Fitting an antibody to a helix-turn-helix protein

How can one binder suit a surface that mixes positive charges, an acidic side chain, small alanines and an aromatic ring? Charges need partners when they lose their water, while nonpolar groups need a close fit. This is the problem posed by a largely helical site on the helix-turn-helix type 11 domain-containing protein of Hominifimenecus microfluidus. All structures and binding outcomes here are computed predictions, not measurements.

Target sequence: MIDKDILKHIPYGRKNAKSRFAIAAEIGITERAFRSAIERLNKSGEILVIADQKAGGYFIPKLPEDRAYKEAYLRQGWSRVKEESKKLRAMAPERYAKKSKEVPGQLTLDLEGGANG

Starting antibody Fv: VH: EVQLVESGGDLVKPGGSLKLSCAASGFTFSSYIMSWVRQTPDKRLEWVATISSSGSNKYYPDTVKGRFTISRDNAKNTLYLQMSSLKSEDTAMYYCTRLGPWRPDAEDDEDYWGQGTSVTVSS VL: NIMMTQSPSSLAVSAGEKVTMNCKSSQSLFDDYDNINLLAWYQQKPGQSPKLLIYWASTRASGVPDRFTGSGSGTDFTLTISSVQTEDLAVYYCHQLGSFPSLTFGGGTKLEIK

The two are predicted to dock like this:
């Protein structure tokens, strides 16, 4: 199944979220194949599919209704990226800390203009 | 209120056929995966069939595969089970169900069972 | 192909007593993707259809009294009723989600009240 074909089975709006098991059974694929397809779709940058057990599973955020939730979800994601960057810096401090201090504005491993990795 | 009402259970001879129906109300039937589960006289619960919300995918255990066909008519909010080549071990109460998968904090995704319809396969 | 084994097959206790019943699966039901166990408990009172009692091994369904506690992980699971009430007379089934949309139930534990 082509990854784009999976999108028509993803609920639109947080209130309509469905578990990965229900959606995978609807499509006729394994839940592992479903998770892999969603990961590829999200990496493509064409659409955001949120996977959150507390929201009830998988959905495409519906704007403006889901805007605050989408922004919180993305903020949590960037917080995890920042935390991983801090670990890498601590493991090799001579490589990262001094470079970013002395070269303002230079592109590094900065994912959102805040973190250097 | 969610309701699932089964019908069509009967006494049939071995080798016979029977079609069960389930009338659904109180929810958007076309949005849900539906299943048939049967309870044998010894009170065991056995999965019989599952159908995707669109009807495009159907799933069966080996015990009934090739003999039973699940189907749905979303315009009529009705689930079906066509049974053929019936055996004495198919004697059971047949339940129409909307089961799992569960979501935390989602009250609209509860499990529902009908009252059941009785099928007896006996010579 | 996940097999579910329940024990005991039946038991009888007095009201107010603690009851423990067990469910064992042939494969781990722990899902490390969501950190949940894909197991549920059902209660079927006489003359009624089964009713969801516990899901994800330990989460009570809506309206289920807190005397019902699910526990365990992986392949070994337990349903405990801390102080049995007369209305708890039922058959209790475990049920796994690990192979959804295929469903597998345990053989049941019949609880009787003396």
């Amino acid at each position: 199944m082509i990854d784009k074909d999976i999108l028509k089975h993803i609920p639109y709006g947080r209130k309509n979220a469905k578990s990965r098991f229900a959606i995978a059974a609807e499509i006729g694929i394994t839940e592992r194949a479903f998770r892999s397809a969603i990961e590829r779709l999200n990496k493509s940058g064409e659409i955001l599919v949120i996977a959150d057990q507390k929201a009830g599973g998988y959905f495409i955020p519906k704007l403006p209704e889901d805007r605050a939730y989408k922004e919180a979800y993305l903020r949590q994601g960037w917080s995890r990226v920042k935390e991983e960057s801090k670990k890498l810096r601590a493991m090799a401090p001579e490589r990262y800390a001094k470079k970013s201090k002395e070269v303002p504005g230079q592109l590094t491993l900065d994912l959102e203009g805040g973190a250097n990795g | 209120e969610v309701q699932l009402v089964e019908s069509g259970g009967d006494l049939v001879k071995p080798g016979g056929s029977l079609k069960l129906s389930c009338a659904a109300s109180g929810f958007t039937f076309s949005s849900y995966i539906m299943s048939w589960v049967r309870q044998t006289p010894d009170k065991r619960l056995e999965w019989v069939a599952t159908i995707s919300s669109s009807g495009s995918n159907k799933y069966y255990p080996d015990t009934v595969k090739g003999r039973f066909t699940i189907s749905r008519d979303n315009a009529k909010n009705t689930l079906y089970l066509q049974m053929s080549s019936l055996k004495s071990e198919d004697t059971a109460m047949y339940y129409c169900t909307r089961l799992g998968p569960w979501r935390p904090d989602a009250e609209d995704d509860e499990d529902y069972w009908g009252q059941g319809t009785s099928v007896t396969v006996s010579s | 192909n996940i097999m579910m084994t329940q024990s005991p097959s039946s038991l009888a206790v007095s009201a107010g007593e603690k009851v423990t019943m067990n469910c064992k699966s042939s494969q781990s039901l722990f899902d490390d993707y969501d950190n949940i166990n894909l197991l549920a408990w059902y209660q079927q009172k006489p003359g009624q259809s089964p009713k969801l009692l516990i899901y994800w091994a330990s989460t009570r369904a809506s309206g289920v009294p807190d005397r019902f506690t699910g526990s365990g992980s992986g392949t070994d699971f337990t349903l405990t009723i801390s102080s049995v009430q007369t209305e708890d007379l039922a058959v209790y089934y475990c049920h796994q989600l690990g192979s959804f949309p295929s469903l597998t139930f345990g053989g049941g534990t019949k609880l009787e009240i003396k």

Binder residues carry HC (heavy chain) or LC (light chain), and unprefixed residues belong to the target. Numbering is sequential along each chain. Each mutant is made from the running best, initially the starting Fv, and compared with it.

(1) HC R103 hydrogen-bonds to the A17 backbone and touches G56, LC D31 forms a salt bridge with R20, and LC L97 rests against F21. Do HC R103K, LC D31T and LC L97G together rate as positive, negative or null for affinity? Negative, the prediction says. The mutant has no reliable placement. Losing a charge pair and nonpolar cover could both matter, and the starting Fv stays.

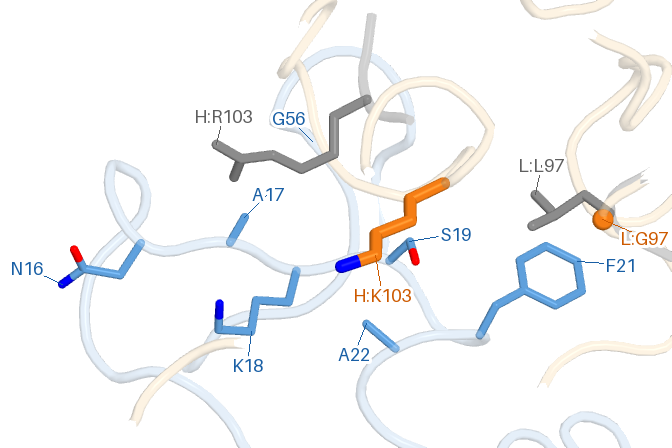
HC R103K and LC L97G are overlaid on the earlier pose near A17, F21 and G56, with old side chains gray, new ones orange and target residues blue. Only one of the repeated predictions is pictured each time, with dashes for its possible hydrogen bonds; the text follows the consensus of the predictions, so the two can differ.

(2) HC I33 sits against A22. What happens to affinity with HC I33Y? Predicted affinity falls, and the mutation is dropped. The binding geometry becomes uncertain, but this lone change suggests too little room for a large ring opposite the helix.

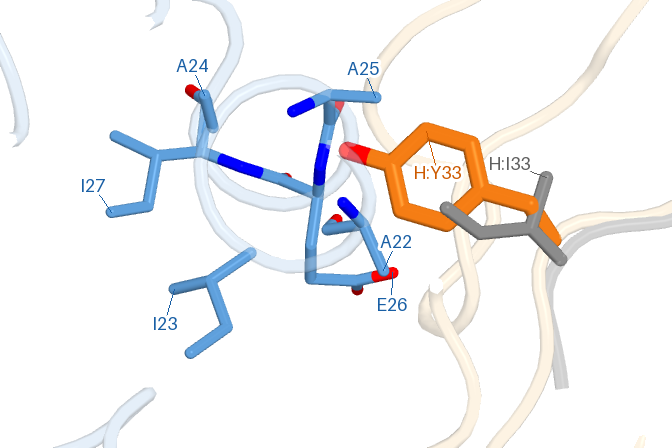
HC I33Y is overlaid on the earlier pose near A22, A25 and E26.

(3) HC S31 makes a backbone hydrogen bond with K18. LC Y33 lies against R20 and R35 and hydrogen-bonds to Y58, while LC F100 covers F21 and A25. How do HC S31R, LC Y33E and LC F100Y affect the bound state? The modelled bound state is stabilised, and all three are kept. LC E33 forms salt bridges with both arginines and retains the Y58 bond, though it lies near the like-charged E31. LC D32 also pairs with R35. HC R31 only grazes K18, and LC Y100 stays against F21. Better charge matching is a plausible reason, but no mutation is tested alone.

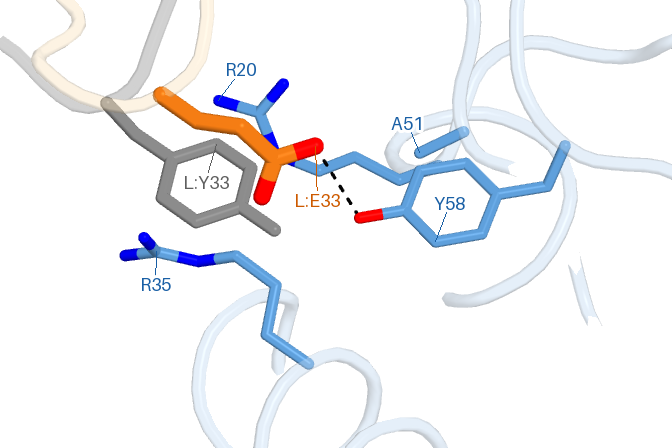
LC Y33E is shown with R20, R35 and Y58.

(4) LC I36 now scarcely reaches Q53. Is the effect of LC I36W on affinity positive, negative or null? Positive, by prediction, so it joins the running best. The broad indole ring lies against Q53, probably filling space that isoleucine leaves open. LC D34 gains a backbone hydrogen bond with Q53, LC W56 loses its contact there, and LC E33 is no longer close to E31.

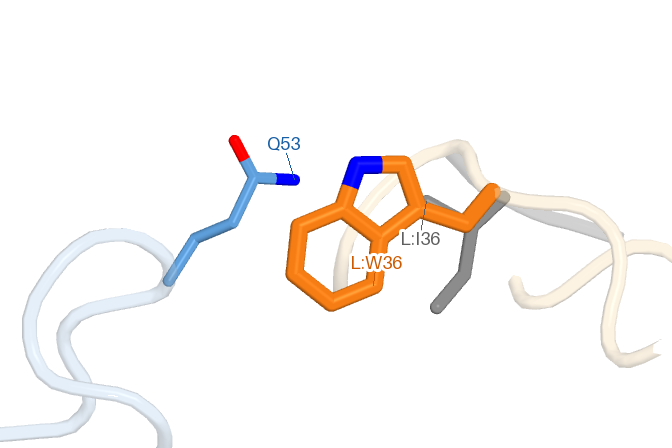
LC I36W is shown with Q53.

(5) HC I33 contacts A22, and LC Y100 contacts F21 and A25. How does binding shift, if at all, with HC I33P and LC Y100A? Computed binding shifts sharply downward, and neither is kept. No dependable complex emerges. Alanine removes the ring beside F21, and proline may distort the backbone facing A22.

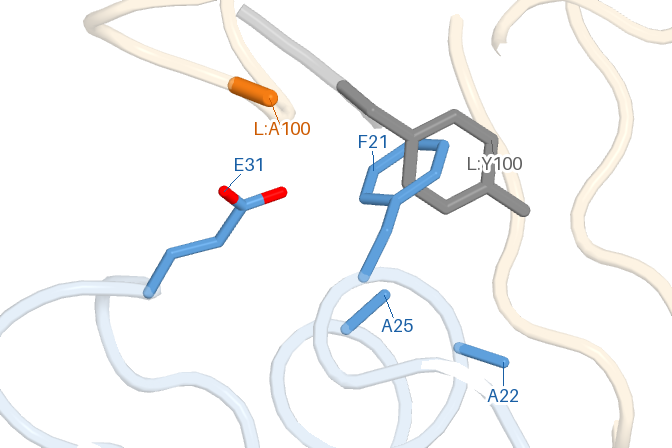
LC Y100A is shown with F21, A22 and A25.

(6) HC I33 meets A22, HC S52 meets E26, and HC Y59 lies on A25 and hydrogen-bonds to its backbone. Could HC I33M, HC S52R and HC Y59W cost the binder some grip? Yes, the predicted grip loosens greatly, so the running best stands. The mutant's position is unresolved. Arginine could in principle pair with E26, but three longer or bulkier side chains may crowd this helix.

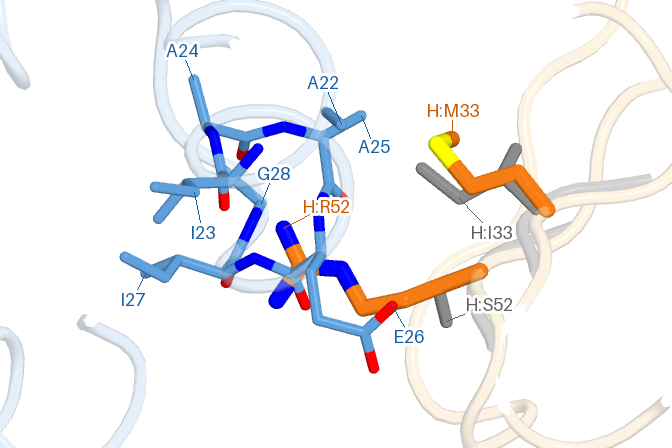
HC S52R and HC I33M are overlaid on the earlier pose near A22 and E26.

(7) HC R31 brushes K18, LC D34 pairs with R20 and bonds to Q53, and LC L38 touches F21. How do HC R31L, LC D34E and LC L38K rate for affinity? Strongly negative in the prediction, and all are discarded. With no trustworthy structure, one can only suspect the lysine, which brings charge to a nonpolar contact, or the glutamate's extra length.

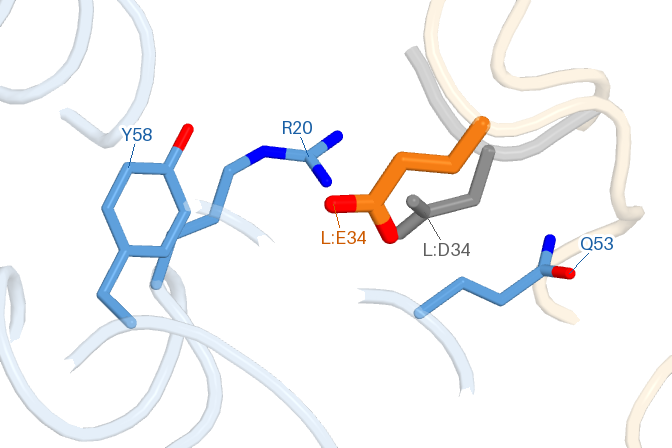
LC D34E is overlaid on the earlier pose near R20, Q53 and Y58.

(8) LC W36 rests on Q53, and LC Y100 on F21 and A25. What happens to affinity with LC W36L and LC Y100V? It is expected to fall, so both rings stay. Leucine hardly reaches Q53, and valine keeps F21 but loses A25. HC hydrogen bonds also rearrange, with gains and losses. The smaller side chains probably cover too little surface.

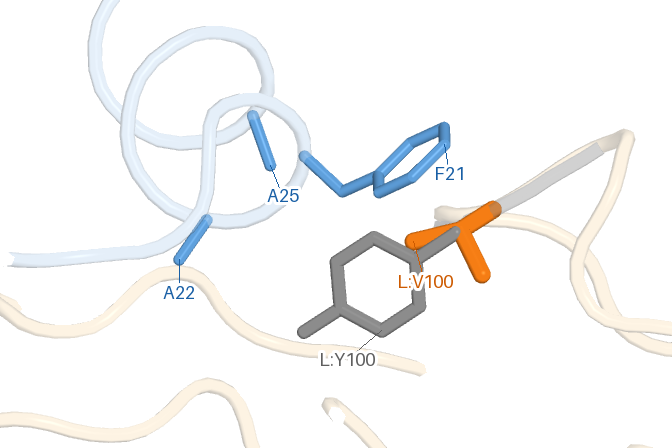
LC Y100V is shown with F21, A22 and A25.

(9) HC S54 hydrogen-bonds to E26, while HC R103 bonds to the K15 and A17 backbones and touches G56. What do HC S54D and HC R103L do to the bound state? The modelled complex is greatly destabilised, and both are rejected. Aspartate replaces the E26 bonds with a nearby like charge. Leucine touches S19 and G56, but its side chain cannot hydrogen-bond. Repulsion and lost bonds probably both contribute.

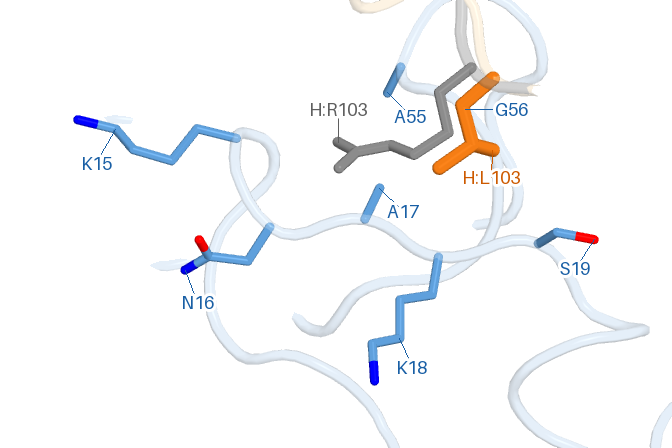
HC R103L is shown with K15, A17, S19 and G56.

(10) HC N57 bonds to the E26 and I27 backbones, LC D32 pairs with R35, and LC W36 covers Q53. Is the effect of HC N57Y, LC D32S and LC W36I positive, negative or null? Predicted affinity takes a strongly negative turn, and none is retained. The placement is uncertain. Reverting LC W36 undoes an earlier gain, and removing an amide and a charge may compound the loss.

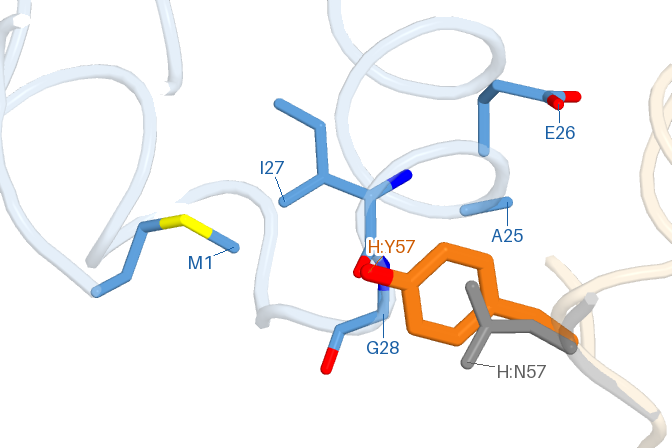
HC N57Y is overlaid on the earlier pose near E26, I27 and G28.

(11) HC Y59 touches and hydrogen-bonds to A25, and HC P101 nestles against S19 and A22. Which way does binding shift with HC Y59D and HC P101T? Far downward, as computed, leaving the running best unchanged. No convincing arrangement is found. Aspartate may be too short and polar to replace tyrosine, and losing proline may loosen the loop.

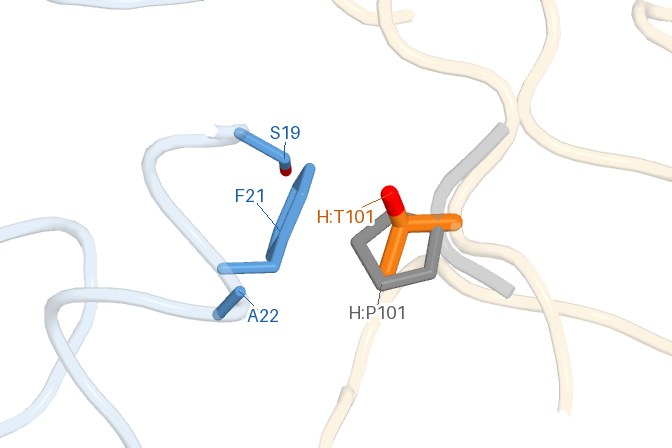
HC P101T is overlaid on the earlier pose near S19, F21 and A22.

(12) HC I33 contacts A22, and HC S53 makes side-chain and backbone hydrogen bonds with E26. Could HC I33V and HC S53Y cost some grip? No, the predicted grip tightens, and both carry forward. Valine still meets A22, while tyrosine spreads across K18, A22 and E26 and keeps the backbone bond. HC S52 gains a bond to E26, although some contacts elsewhere lapse and HC R31 nears the like-charged K18. The added ring surface may explain the gain, perhaps helped by the smaller valine.

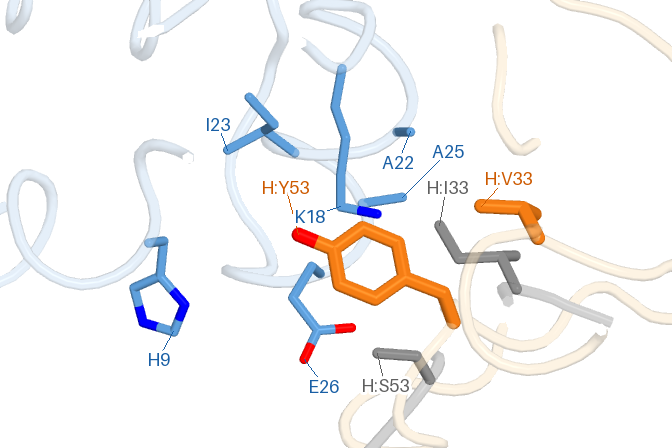
HC S53Y and HC I33V are shown with K18, A22 and E26.

(13) HC S56 hydrogen-bonds to E26, HC D105 touches K54, and LC W56 has no lasting target contact. How do HC S56L, HC D105G and LC W56T rate for affinity? Positive, the prediction says, making this the running best. Leucine lies against E26, while neither the glycine nor the threonine holds a steady contact. Backbone hydrogen bonds return between HC R31 and K18, HC N57 and I27, and LC D34 and Q53. The loops may settle better, but the contacts single out no cause.

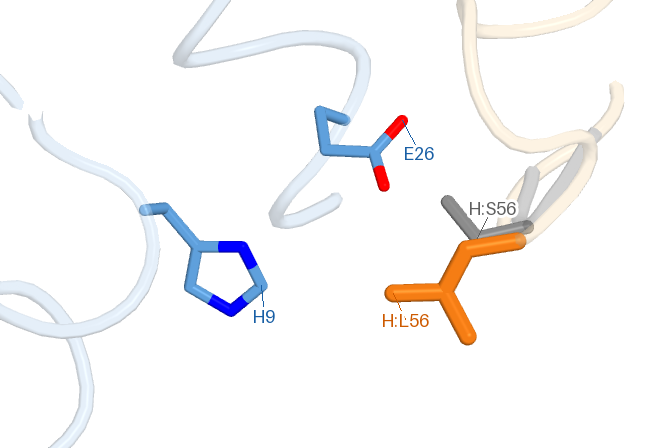
HC S56L is shown with H9 and E26.

(14) HC G55 skims E26, HC Y59 holds A25, and LC E33 bridges R20 and R35 and bonds to Y58. What happens to affinity with HC G55W, HC Y59R and LC E33V? Predicted affinity falls steeply, and all three are dropped. Tryptophan adds little contact, and arginine leaves A25 to graze G28 and I29. Valine touches R20 and R35 without balancing their charge. LC D32 also loses R35, and LC W36 loses Q53. The missing salt bridges likely account for part of the fall.

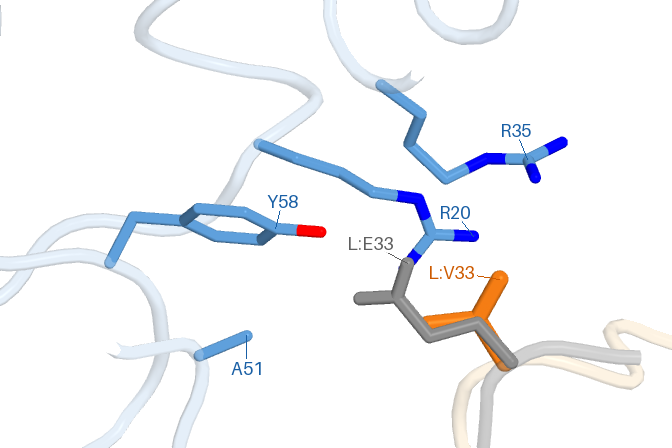
LC E33V is shown with R20, R35 and Y58.

(15) HC R31 makes a backbone bond with K18 despite their like charges, HC Y53 spans K18, A22 and E26, and HC P101 touches S19 and F21. How do HC R31S, HC Y53D and HC P101E affect the bound state? It is greatly destabilised in the model, so none is adopted. Aspartate gains a salt bridge with K18 and glutamate bonds to S19, but serine hardly meets K18. The new polar links apparently cannot repay the lost packing, which extends to HC L56 on E26 and LC P101 on A25.

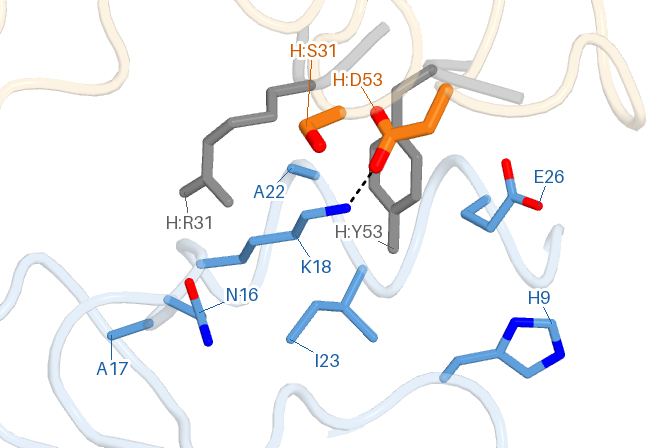
HC Y53D and HC R31S are shown with K18, A22 and E26.

(16) HC N57 bonds to the E26 and I27 backbones, HC R103 touches G56, and LC D32 pairs with R35. Is the effect of HC N57Q, HC R103E and LC D32E positive, negative or null? Negative for predicted affinity, and the running best stands. Glutamine lies along A25 to G28 but keeps only the I27 bond. HC E103 touches S19 and G56, LC E32 loses steady target contact, and LC E33 again nears E31. Side-chain length seems to matter even when chemistry is conserved.

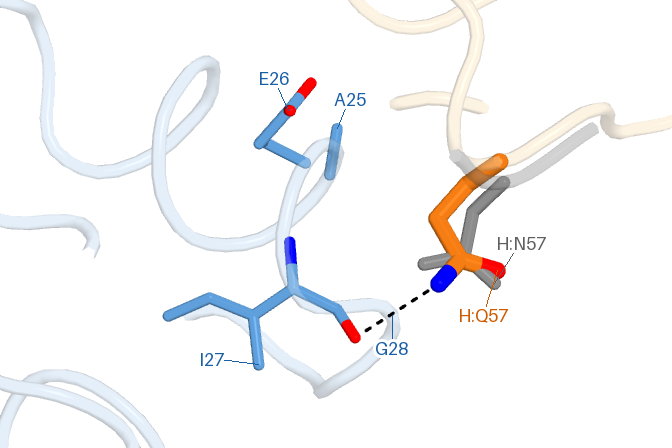
HC N57Q is shown with A25, E26, I27 and G28.

(17) HC V33 meets A22, LC D34 engages R20 and Q53, and LC L38 touches F21. How does binding shift with HC V33S, LC D34F and LC L38F? It is predicted to shift far downward, and none is kept. The complex cannot be placed reliably. Phenylalanine cannot replace aspartate's salt bridge, and altered fits at A22 and F21 may add to the cost.

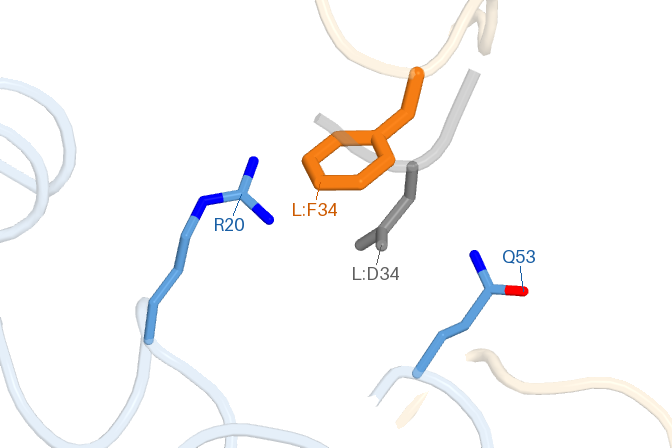
LC D34F is overlaid on the earlier pose near R20 and Q53.

The overall best is mutant 13, with a confidently modelled interface and far better predicted binding than the start. It carries HC S31R, HC I33V, HC S53Y, HC S56L and HC D105G, plus LC Y33E, LC I36W, LC W56T and LC F100Y.

Final sequence: VH: EVQLVESGGDLVKPGGSLKLSCAASGFTFSRYVMSWVRQTPDKRLEWVATISYSGLNKYYPDTVKGRFTISRDNAKNTLYLQMSSLKSEDTAMYYCTRLGPWRPGAEDDEDYWGQGTSVTVSS VL: NIMMTQSPSSLAVSAGEKVTMNCKSSQSLFDDEDNWNLLAWYQQKPGQSPKLLIYTASTRASGVPDRFTGSGSGTDFTLTISSVQTEDLAVYYCHQLGSYPSLTFGGGTKLEIK

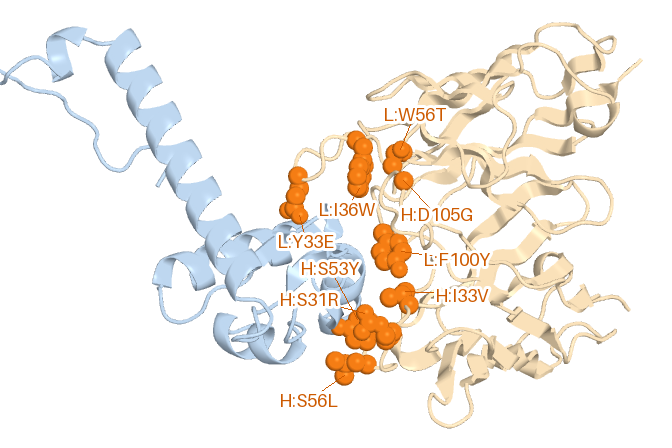
The whole final complex shows the target in pale blue, the binder in pale orange and side chains that differ from the start as orange spheres.

What does this target want? The predictions favor acidic side chains at LC 31 to 34 facing R20 and R35, and tryptophan at LC 36 against Q53. Around F21, A22 and A25, they favor nonpolar or aromatic cover from LC L38, LC Y100, LC P101, HC Y59 and HC P101, with a compact branched residue at HC 33. Around E26, they favor neutral hydrogen-bonding groups at HC S52, HC S54 and HC N57, flanked by HC Y53 and HC L56.

They disfavor a large ring at HC 33, an acid beside E26, removing the acids that face the arginines, and shrinking the contacting rings. Only LC I36W and HC I33Y are tested alone, so the other preferences are inferences from combined mutations.